# Substitutions in a minibinder against a nucleotidyltransferase domain

A loop histidine stood out in the binding site on this nucleotidyltransferase domain-containing protein from Acidithiobacillaceae. The site also offered a helical surface bearing leucines and a cluster of three aspartates. An 80-residue minibinder faced these features mainly through its second and third helices. All structures and binding changes described here were computed, not measured at the bench.

Target sequence: MEKREAMTRLERILRKHAEQRRATALLRAATAVDRLQNMGIKVQIIGSLAEGRFQAHSDVDFLIERLADPSQRYTLESVVEDVLQDIPFDVVYADEVRWSDQ

Starting binder: SKLAQIASLIDEAEELSKSNFSPEDRAFFIRLIAEFKEKHASIIYKKNNPGLVSPEELFELQRGFILELKEIIAIARAAQ

Co-folded model of the target and the binder:
Amino acid sequence: MEKREAMTRLERILRKHAEQRRATALLRAATAVDRLQNMGIKVQIIGSLAEGRFQAHSDVDFLIERLADPSQRYTLESVVEDVLQDIPFDVVYADEVRWSDQ
Amino acid sequence: SKLAQIASLIDEAEELSKSNFSPEDRAFFIRLIAEFKEKHASIIYKKNNPGLVSPEELFELQRGFILELKEIIAIARAAQ
């Protein structure tokens, strides 16, 4: 039983869904990071998930170090897509990002 | 276009707000729709003012918003 300020029934349902979605996103993001690291790819989670602001509309954002072999982009994005399933994601490559938020 | 898809989903949410909700839930949902309209306007503003966000960031904002709208509409329908 929740001990919170009064919320509508619909509001409670939406909040619970967002919490479950965040928990799923954290688990799948960690799995994807592990698989990419096993491929020798340096990766970190950035954005709202990393900052604790993950919401219903949020994507999981992955920051990838520069790849020595550009063909790895296709493979790594396929791995992330397979692991994340219905969780939306974005893959950001460090050499394409200016110096912010590293 | 993603902006047209967002507009269509907001219209769908407005139509859903007329459904069989409790007065309390309807009032909450109407407020939520108002927030969606403000976010839609914010995205339009960013599209019309290049340099505020990168094209990649703008694309992901729209994609994420579409997914959020679909999800919230589905949950709200099921909650009736």

The target's loop histidine was H57, its leucines L10 and L14, and its aspartates D59, D61 and D90. Every substitution was made in the binder, and each variant was compared with its parent, the best design up to that point.

## D25M and E68Q

Following D25M and E68Q, the binder was predicted to bind about as strongly as before. In helix 2, D25 had hydrogen-bonded to target T8 and the backbone of R9 and L10; methionine instead lay against target M7, L10 and E11. In helix 3, Q68 gave up the glutamate's contacts with target A56 and H57. The binder docked differently, so new packing may have offset the lost hydrogen bonds. The starting design remained the parent.

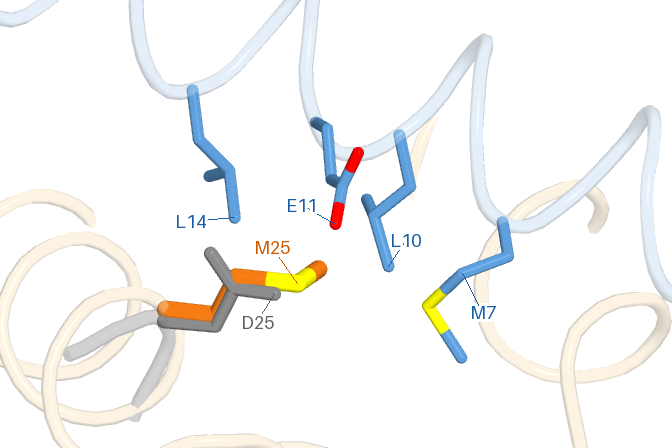
D25M near target M7, L10, E11 and L14, with the old binder laid onto the new pose, the old side chain gray, the new one orange and target residues blue. Here and below, any dashes link polar atoms that lie close in one sampled model; a bond that most other predictions lack is treated as absent in the text.

## E24S and E71L

For the binder carrying E24S and E71L, modelled association was disfavored relative to the parent. E24 in helix 2 had rested on target T8, while E71 in helix 3 had hydrogen-bonded to target H17 and formed a salt bridge with R21. Leucine can make neither polar interaction, but no reliable pose emerged, and either substitution could have been responsible.

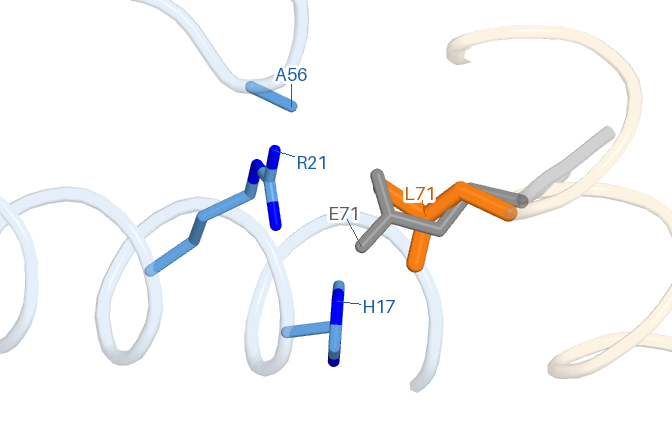
E71L beside target H17, R21 and A56.

## R63D and A79E

Predicted binding by the variant with R63D and A79E resembled that of the parent. Reversing the charge at position 63 in helix 3 removed a salt bridge to target D59. Near the binder's C-terminus, E79 paired with target R9 and touched I13, where alanine had made a backbone hydrogen bond to R9. One salt bridge may have compensated for the other. Neither substitution was kept.

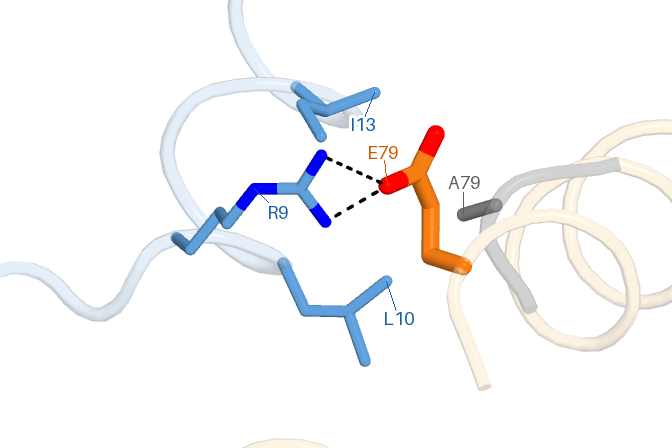
A79E beside target R9, L10 and I13.

## E71D

Within the binder, E71D greatly increased the predicted affinity. The side chain, shorter by one methylene, lost its hydrogen bond to target H17 and its salt bridge to R21. It still lay against H17, however, and now also touched and hydrogen-bonded to target H57. The pose shifted, bringing binder E60 against target D59 and near D61. The shorter acid probably let helix 3 settle more favorably beside the histidine loop. This variant became the parent.

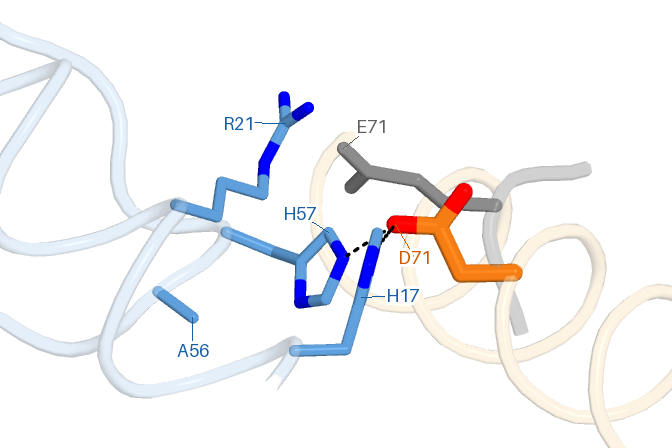
E71D among target H17, R21, A56 and H57.

## E60K

The computed outcome of E60K was no real change in binding. E60 in helix 3 had placed a negative charge near target D59, D61 and D90. Lysine kept the contact with D59 and formed salt bridges to the other two. The contacts did not explain why this better charge match brought no gain, and the parent was retained.

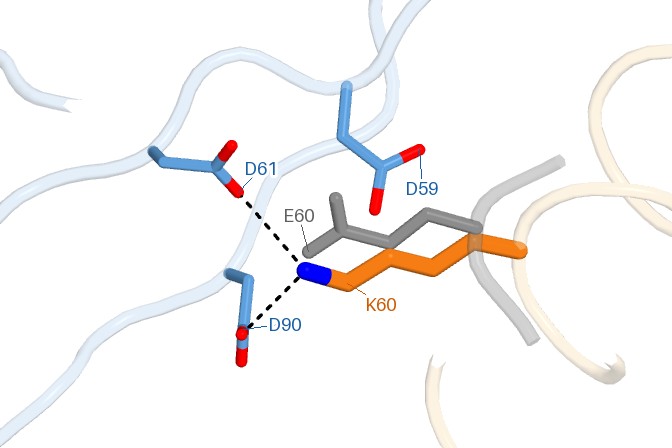
E60K facing target D59, D61 and D90.

## P55L and L67Q

Applied to the parent, P55L and L67Q disfavored predicted binding. Both lay in helix 3, where position 55 made no consistent target contact with either side chain. L67 had touched target H57 and P88, whereas glutamine reached only H57. Lost nonpolar contact with P88 was a plausible cause, although an indirect effect of P55L could not be excluded.

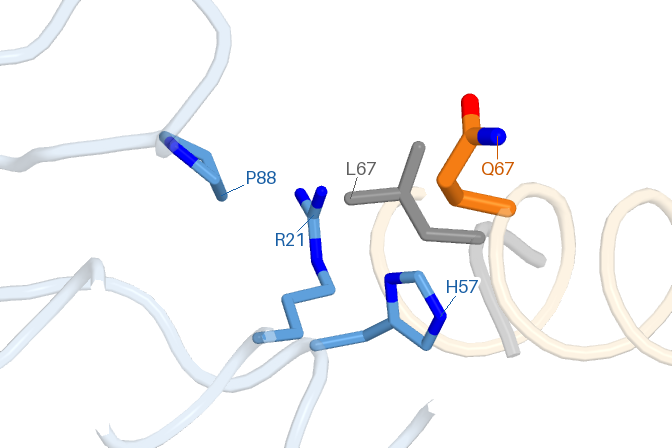
L67Q near target R21, H57 and P88.

## E24D

After E24D, the binder was expected to hold the target as strongly as before. Either acid only grazed target T8, so side-chain length probably mattered little here. Neighboring binder D25 gained a hydrogen bond to the backbone of target R9, but the substitution was not carried forward.

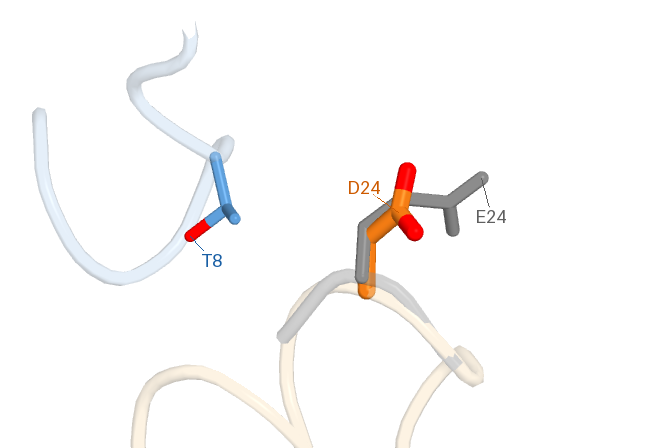
E24D next to target T8.

## F28Y and R63L

With F28Y and R63L, modelled association was strongly disfavored relative to the parent. F28 in helix 2 had covered target L10, E11 and L14, and the more polar tyrosine lost L14. R63 had formed salt bridges to target D59 and D90 and leaned on P88, and leucine preserved none of this. Two regions of the interface thus lost contacts, and their contributions could not be separated.

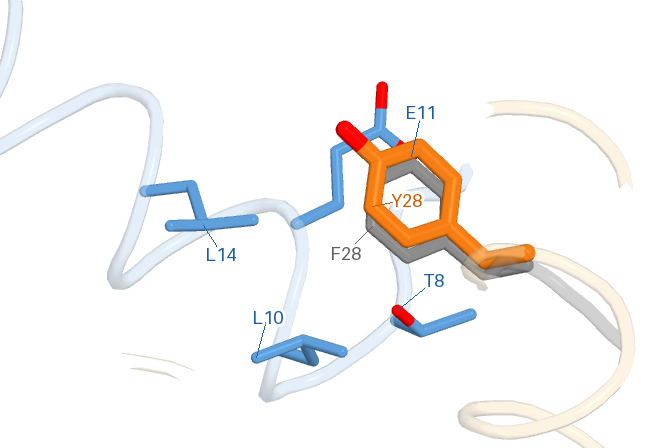
F28Y with target T8, L10, E11 and L14.

## D25L

Predicted binding by the D25L variant trailed far behind that of the parent. Aspartate had hydrogen-bonded to target T8 and the backbone of L10, a role well suited to a short carboxylate. Leucine, lacking polar side-chain atoms, met target E11 and L14 in a different pose. The earlier variant containing D25M had also docked differently, though at no net cost, suggesting that D25 helped to position the binder.

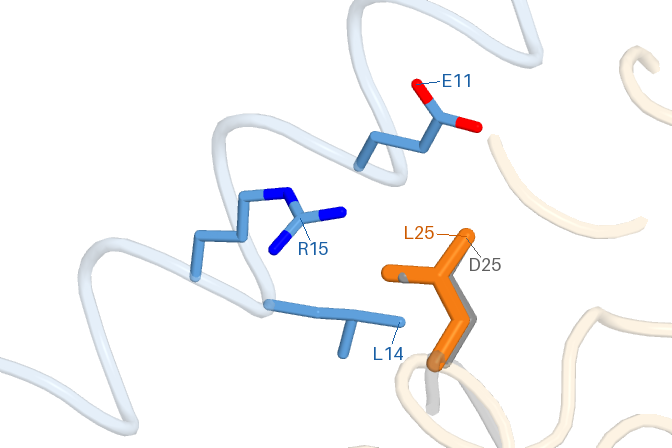
D25L near target E11, L14 and R15, with the old binder laid onto the new pose.

## F28L and I72L

Together, F28L and I72L decreased the binder's computed affinity. F28 and I72 had converged on target L14 from helices 2 and 3, and neither leucine maintained that contact. Binder E60 also drew away from target D59, while the binder's C-terminus gained contacts with target R9 and L10. Both replacements were hydrophobic, so shape around L14 appeared to matter as well.

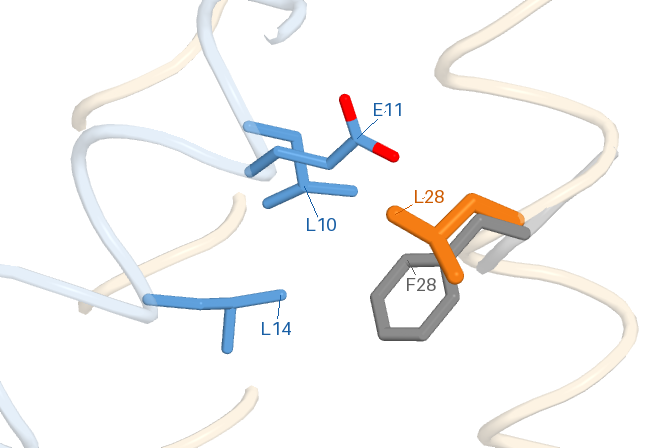
F28L near target L10, E11 and L14, with the old binder laid onto the new pose.

## A79M

The result of A79M was essentially unchanged predicted binding. Methionine spread over target R9, L10 and I13, replacing alanine's backbone hydrogen bond to R9. Extra nonpolar contact at this end of helix 3 seemed to offer little net benefit, and the parent stood.

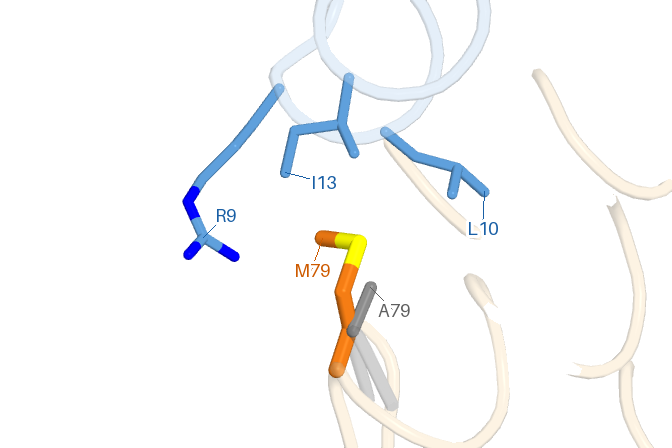
A79M against target R9, L10 and I13.

## L32Y

Introduced into the parent, L32Y strongly disfavored modelled binding. L32 in helix 2 had only brushed target L14. A bulky tyrosine might have crowded this region or disturbed the binder's own packing, but the complex was too uncertain to show either.

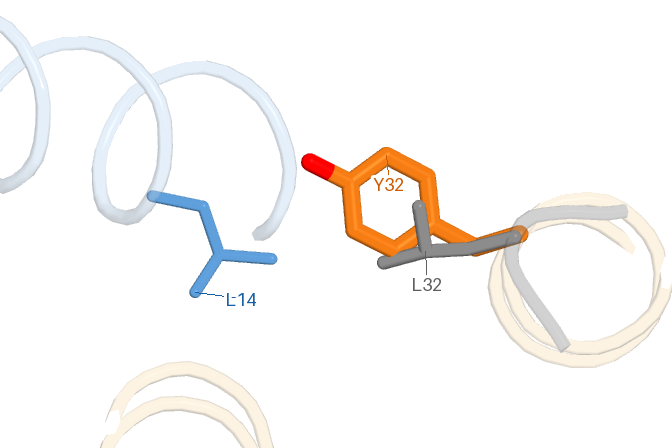
L32Y near target L14, with the variant laid onto the parent's pose.

## E60D and R63M

Following E60D and R63M, the binder was predicted to bind much more weakly. D60 still presented a negative charge to target D59, and methionine lost the arginine's contacts with target D59, D90 and P88. As with R63L, removing the positive charge opposite the aspartates was a likely cause, but it was not tested alone. R63D had been tolerated alongside A79E in the starting design, where the arginine paired only with D59.

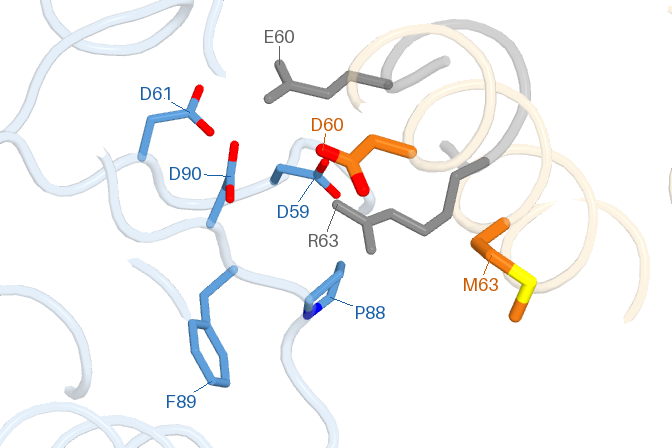
E60D and R63M with target D59, D61, P88, F89 and D90.

## E60D and E68F

For the binder carrying E60D and E68F, computed association was far less favorable than for the parent. Position 60 stayed acidic, while E68, which had rested against target H57, became a large aromatic residue. The ring may have fitted poorly beside that loop, though no dependable pose was available to confirm it.

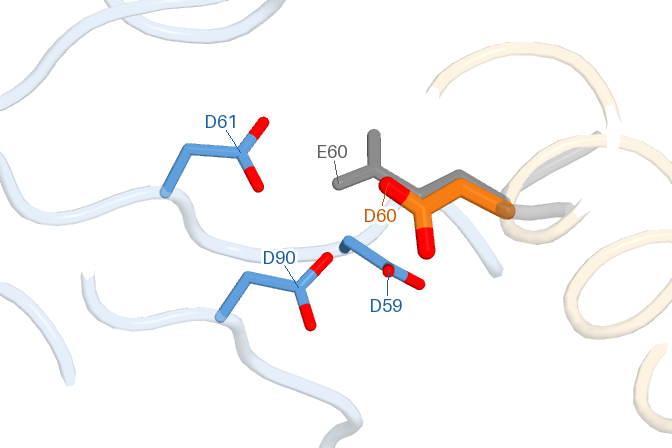
E60D near target D59, D61 and D90, with the variant laid onto the parent's pose.

## E60K and E68L

Predicted binding by the variant with E60K and E68L fell far short of the parent's, and the binder could not be placed reliably. Because E60K alone had been neutral, the loss pointed to E68L, by itself or in combination. A branched, nonpolar leucine was apparently a poor replacement for glutamate beside target H57.

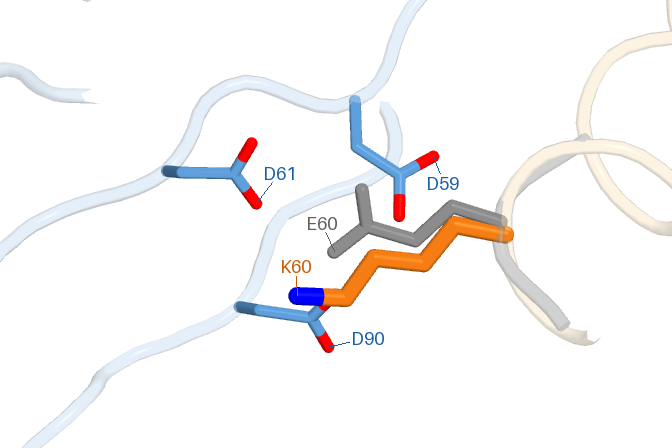
E60K near target D59, D61 and D90, with the variant laid onto the parent's pose.

## F21M

The F21M substitution did not appreciably alter the expected affinity. F21, in a binder loop, had made only glancing contact with target L10, and methionine made none that persisted. The position appeared peripheral, and phenylalanine was retained.

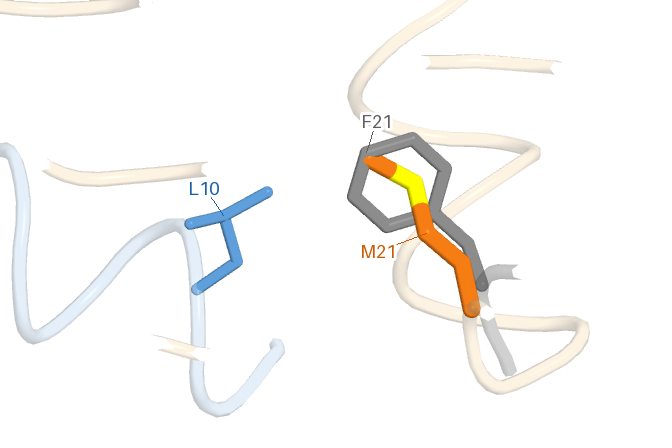
F21M near target L10.

## E68H

The outcome of E68H was a large loss of predicted binding. Histidine still touched target H57, as glutamate had, but binder L67 lost its contact with H57 and binder E60 no longer rested on target D59. The ring may have unsettled helix 3. The glutamate's charge alone seemed an incomplete explanation, since uncharged glutamine had been tolerated with D25M, albeit in another pose.

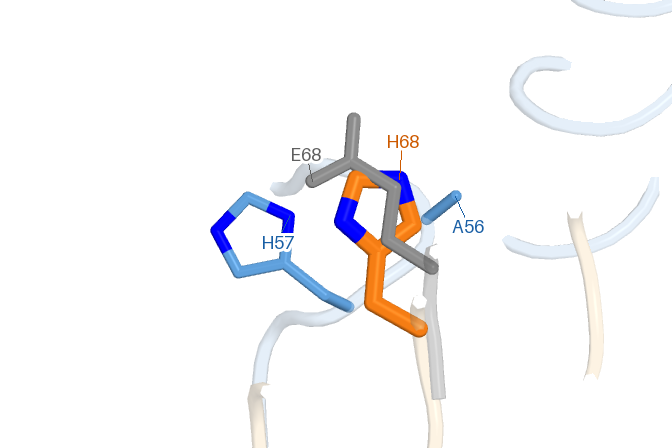
E68H beside target A56 and H57.

## E56H and E60K

Applied to the parent, E56H and E60K favored predicted binding. E56 in helix 3 had made no lasting target contact, whereas histidine lay against target D90 and hydrogen-bonded to it. K60 replaced a like-charge approach with salt bridges to target D61 and D90. Since E60K alone had been neutral, H56 appeared to make the difference, although it may have needed the lysine. Both substitutions entered the new parent.

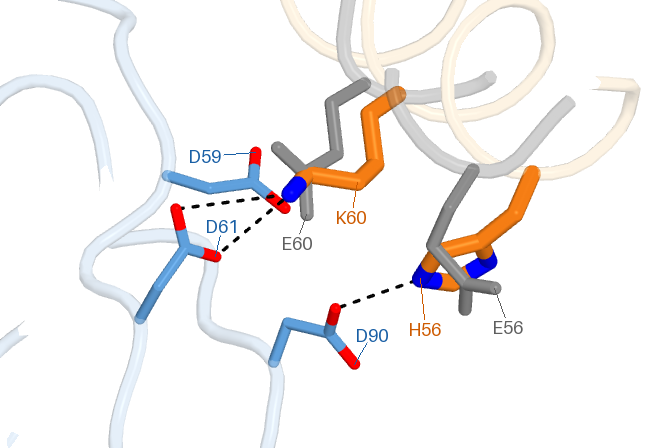
E56H and E60K facing target D59, D61 and D90.

## G64K

Following G64K, the binder was modelled as binding more weakly. This glycine in helix 3 had scarcely reached target H57. Lysine contacted target H57 and S58 and hydrogen-bonded to Q55. These added contacts did not account for the loss, though fitting a long side chain against the loop may have carried a cost. Glycine was kept.

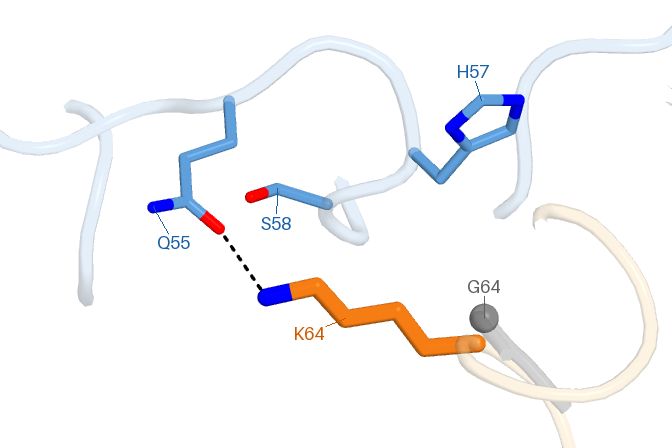
G64K beside target Q55, H57 and S58.

## The resulting design

The best design overall carried E56H, E60K and E71D, and its predicted binding was far better than that of the starting binder. Its interface was modelled with confidence.

Final binder: SKLAQIASLIDEAEELSKSNFSPEDRAFFIRLIAEFKEKHASIIYKKNNPGLVSPHELFKLQRGFILELKDIIAIARAAQ

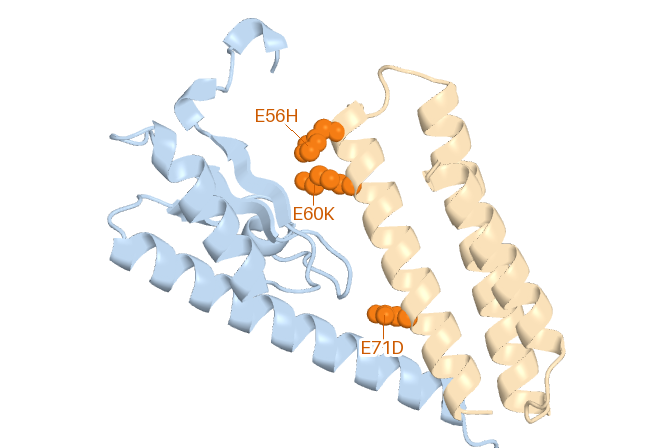
The final complex, with the target pale blue, the binder pale orange and the side chains changed by E56H, E60K and E71D as orange spheres.

## What the target wanted from a binder

At the target's helical surface, the predictions favored a hydrogen-bonding aspartate at binder position 25, facing T8 and the nearby backbone. They also favored well-fitted nonpolar side chains there: binder F28 and F29 covered target L10, and binder F28, I72 and I75 surrounded target L14.

Around target H57, the clearest preference was for a short acid at binder position 71, accompanied by glutamate at 68 and glycine at 64. Opposite the target's aspartates, the favored arrangement combined a hydrogen-bonding histidine at 56 with positive side chains at 60 and 63, while binder L67 covered target P88.

The predictions argued against leucine at binder position 25, tyrosine at 32, lysine at 64, and rings or hydrophobic residues at 68. Paired substitutions also cautioned against replacing F28, L67 or I72, or making R63 nonpolar. Binder positions 21, 24 and 79 tolerated the single substitutions tried but offered no predicted gain.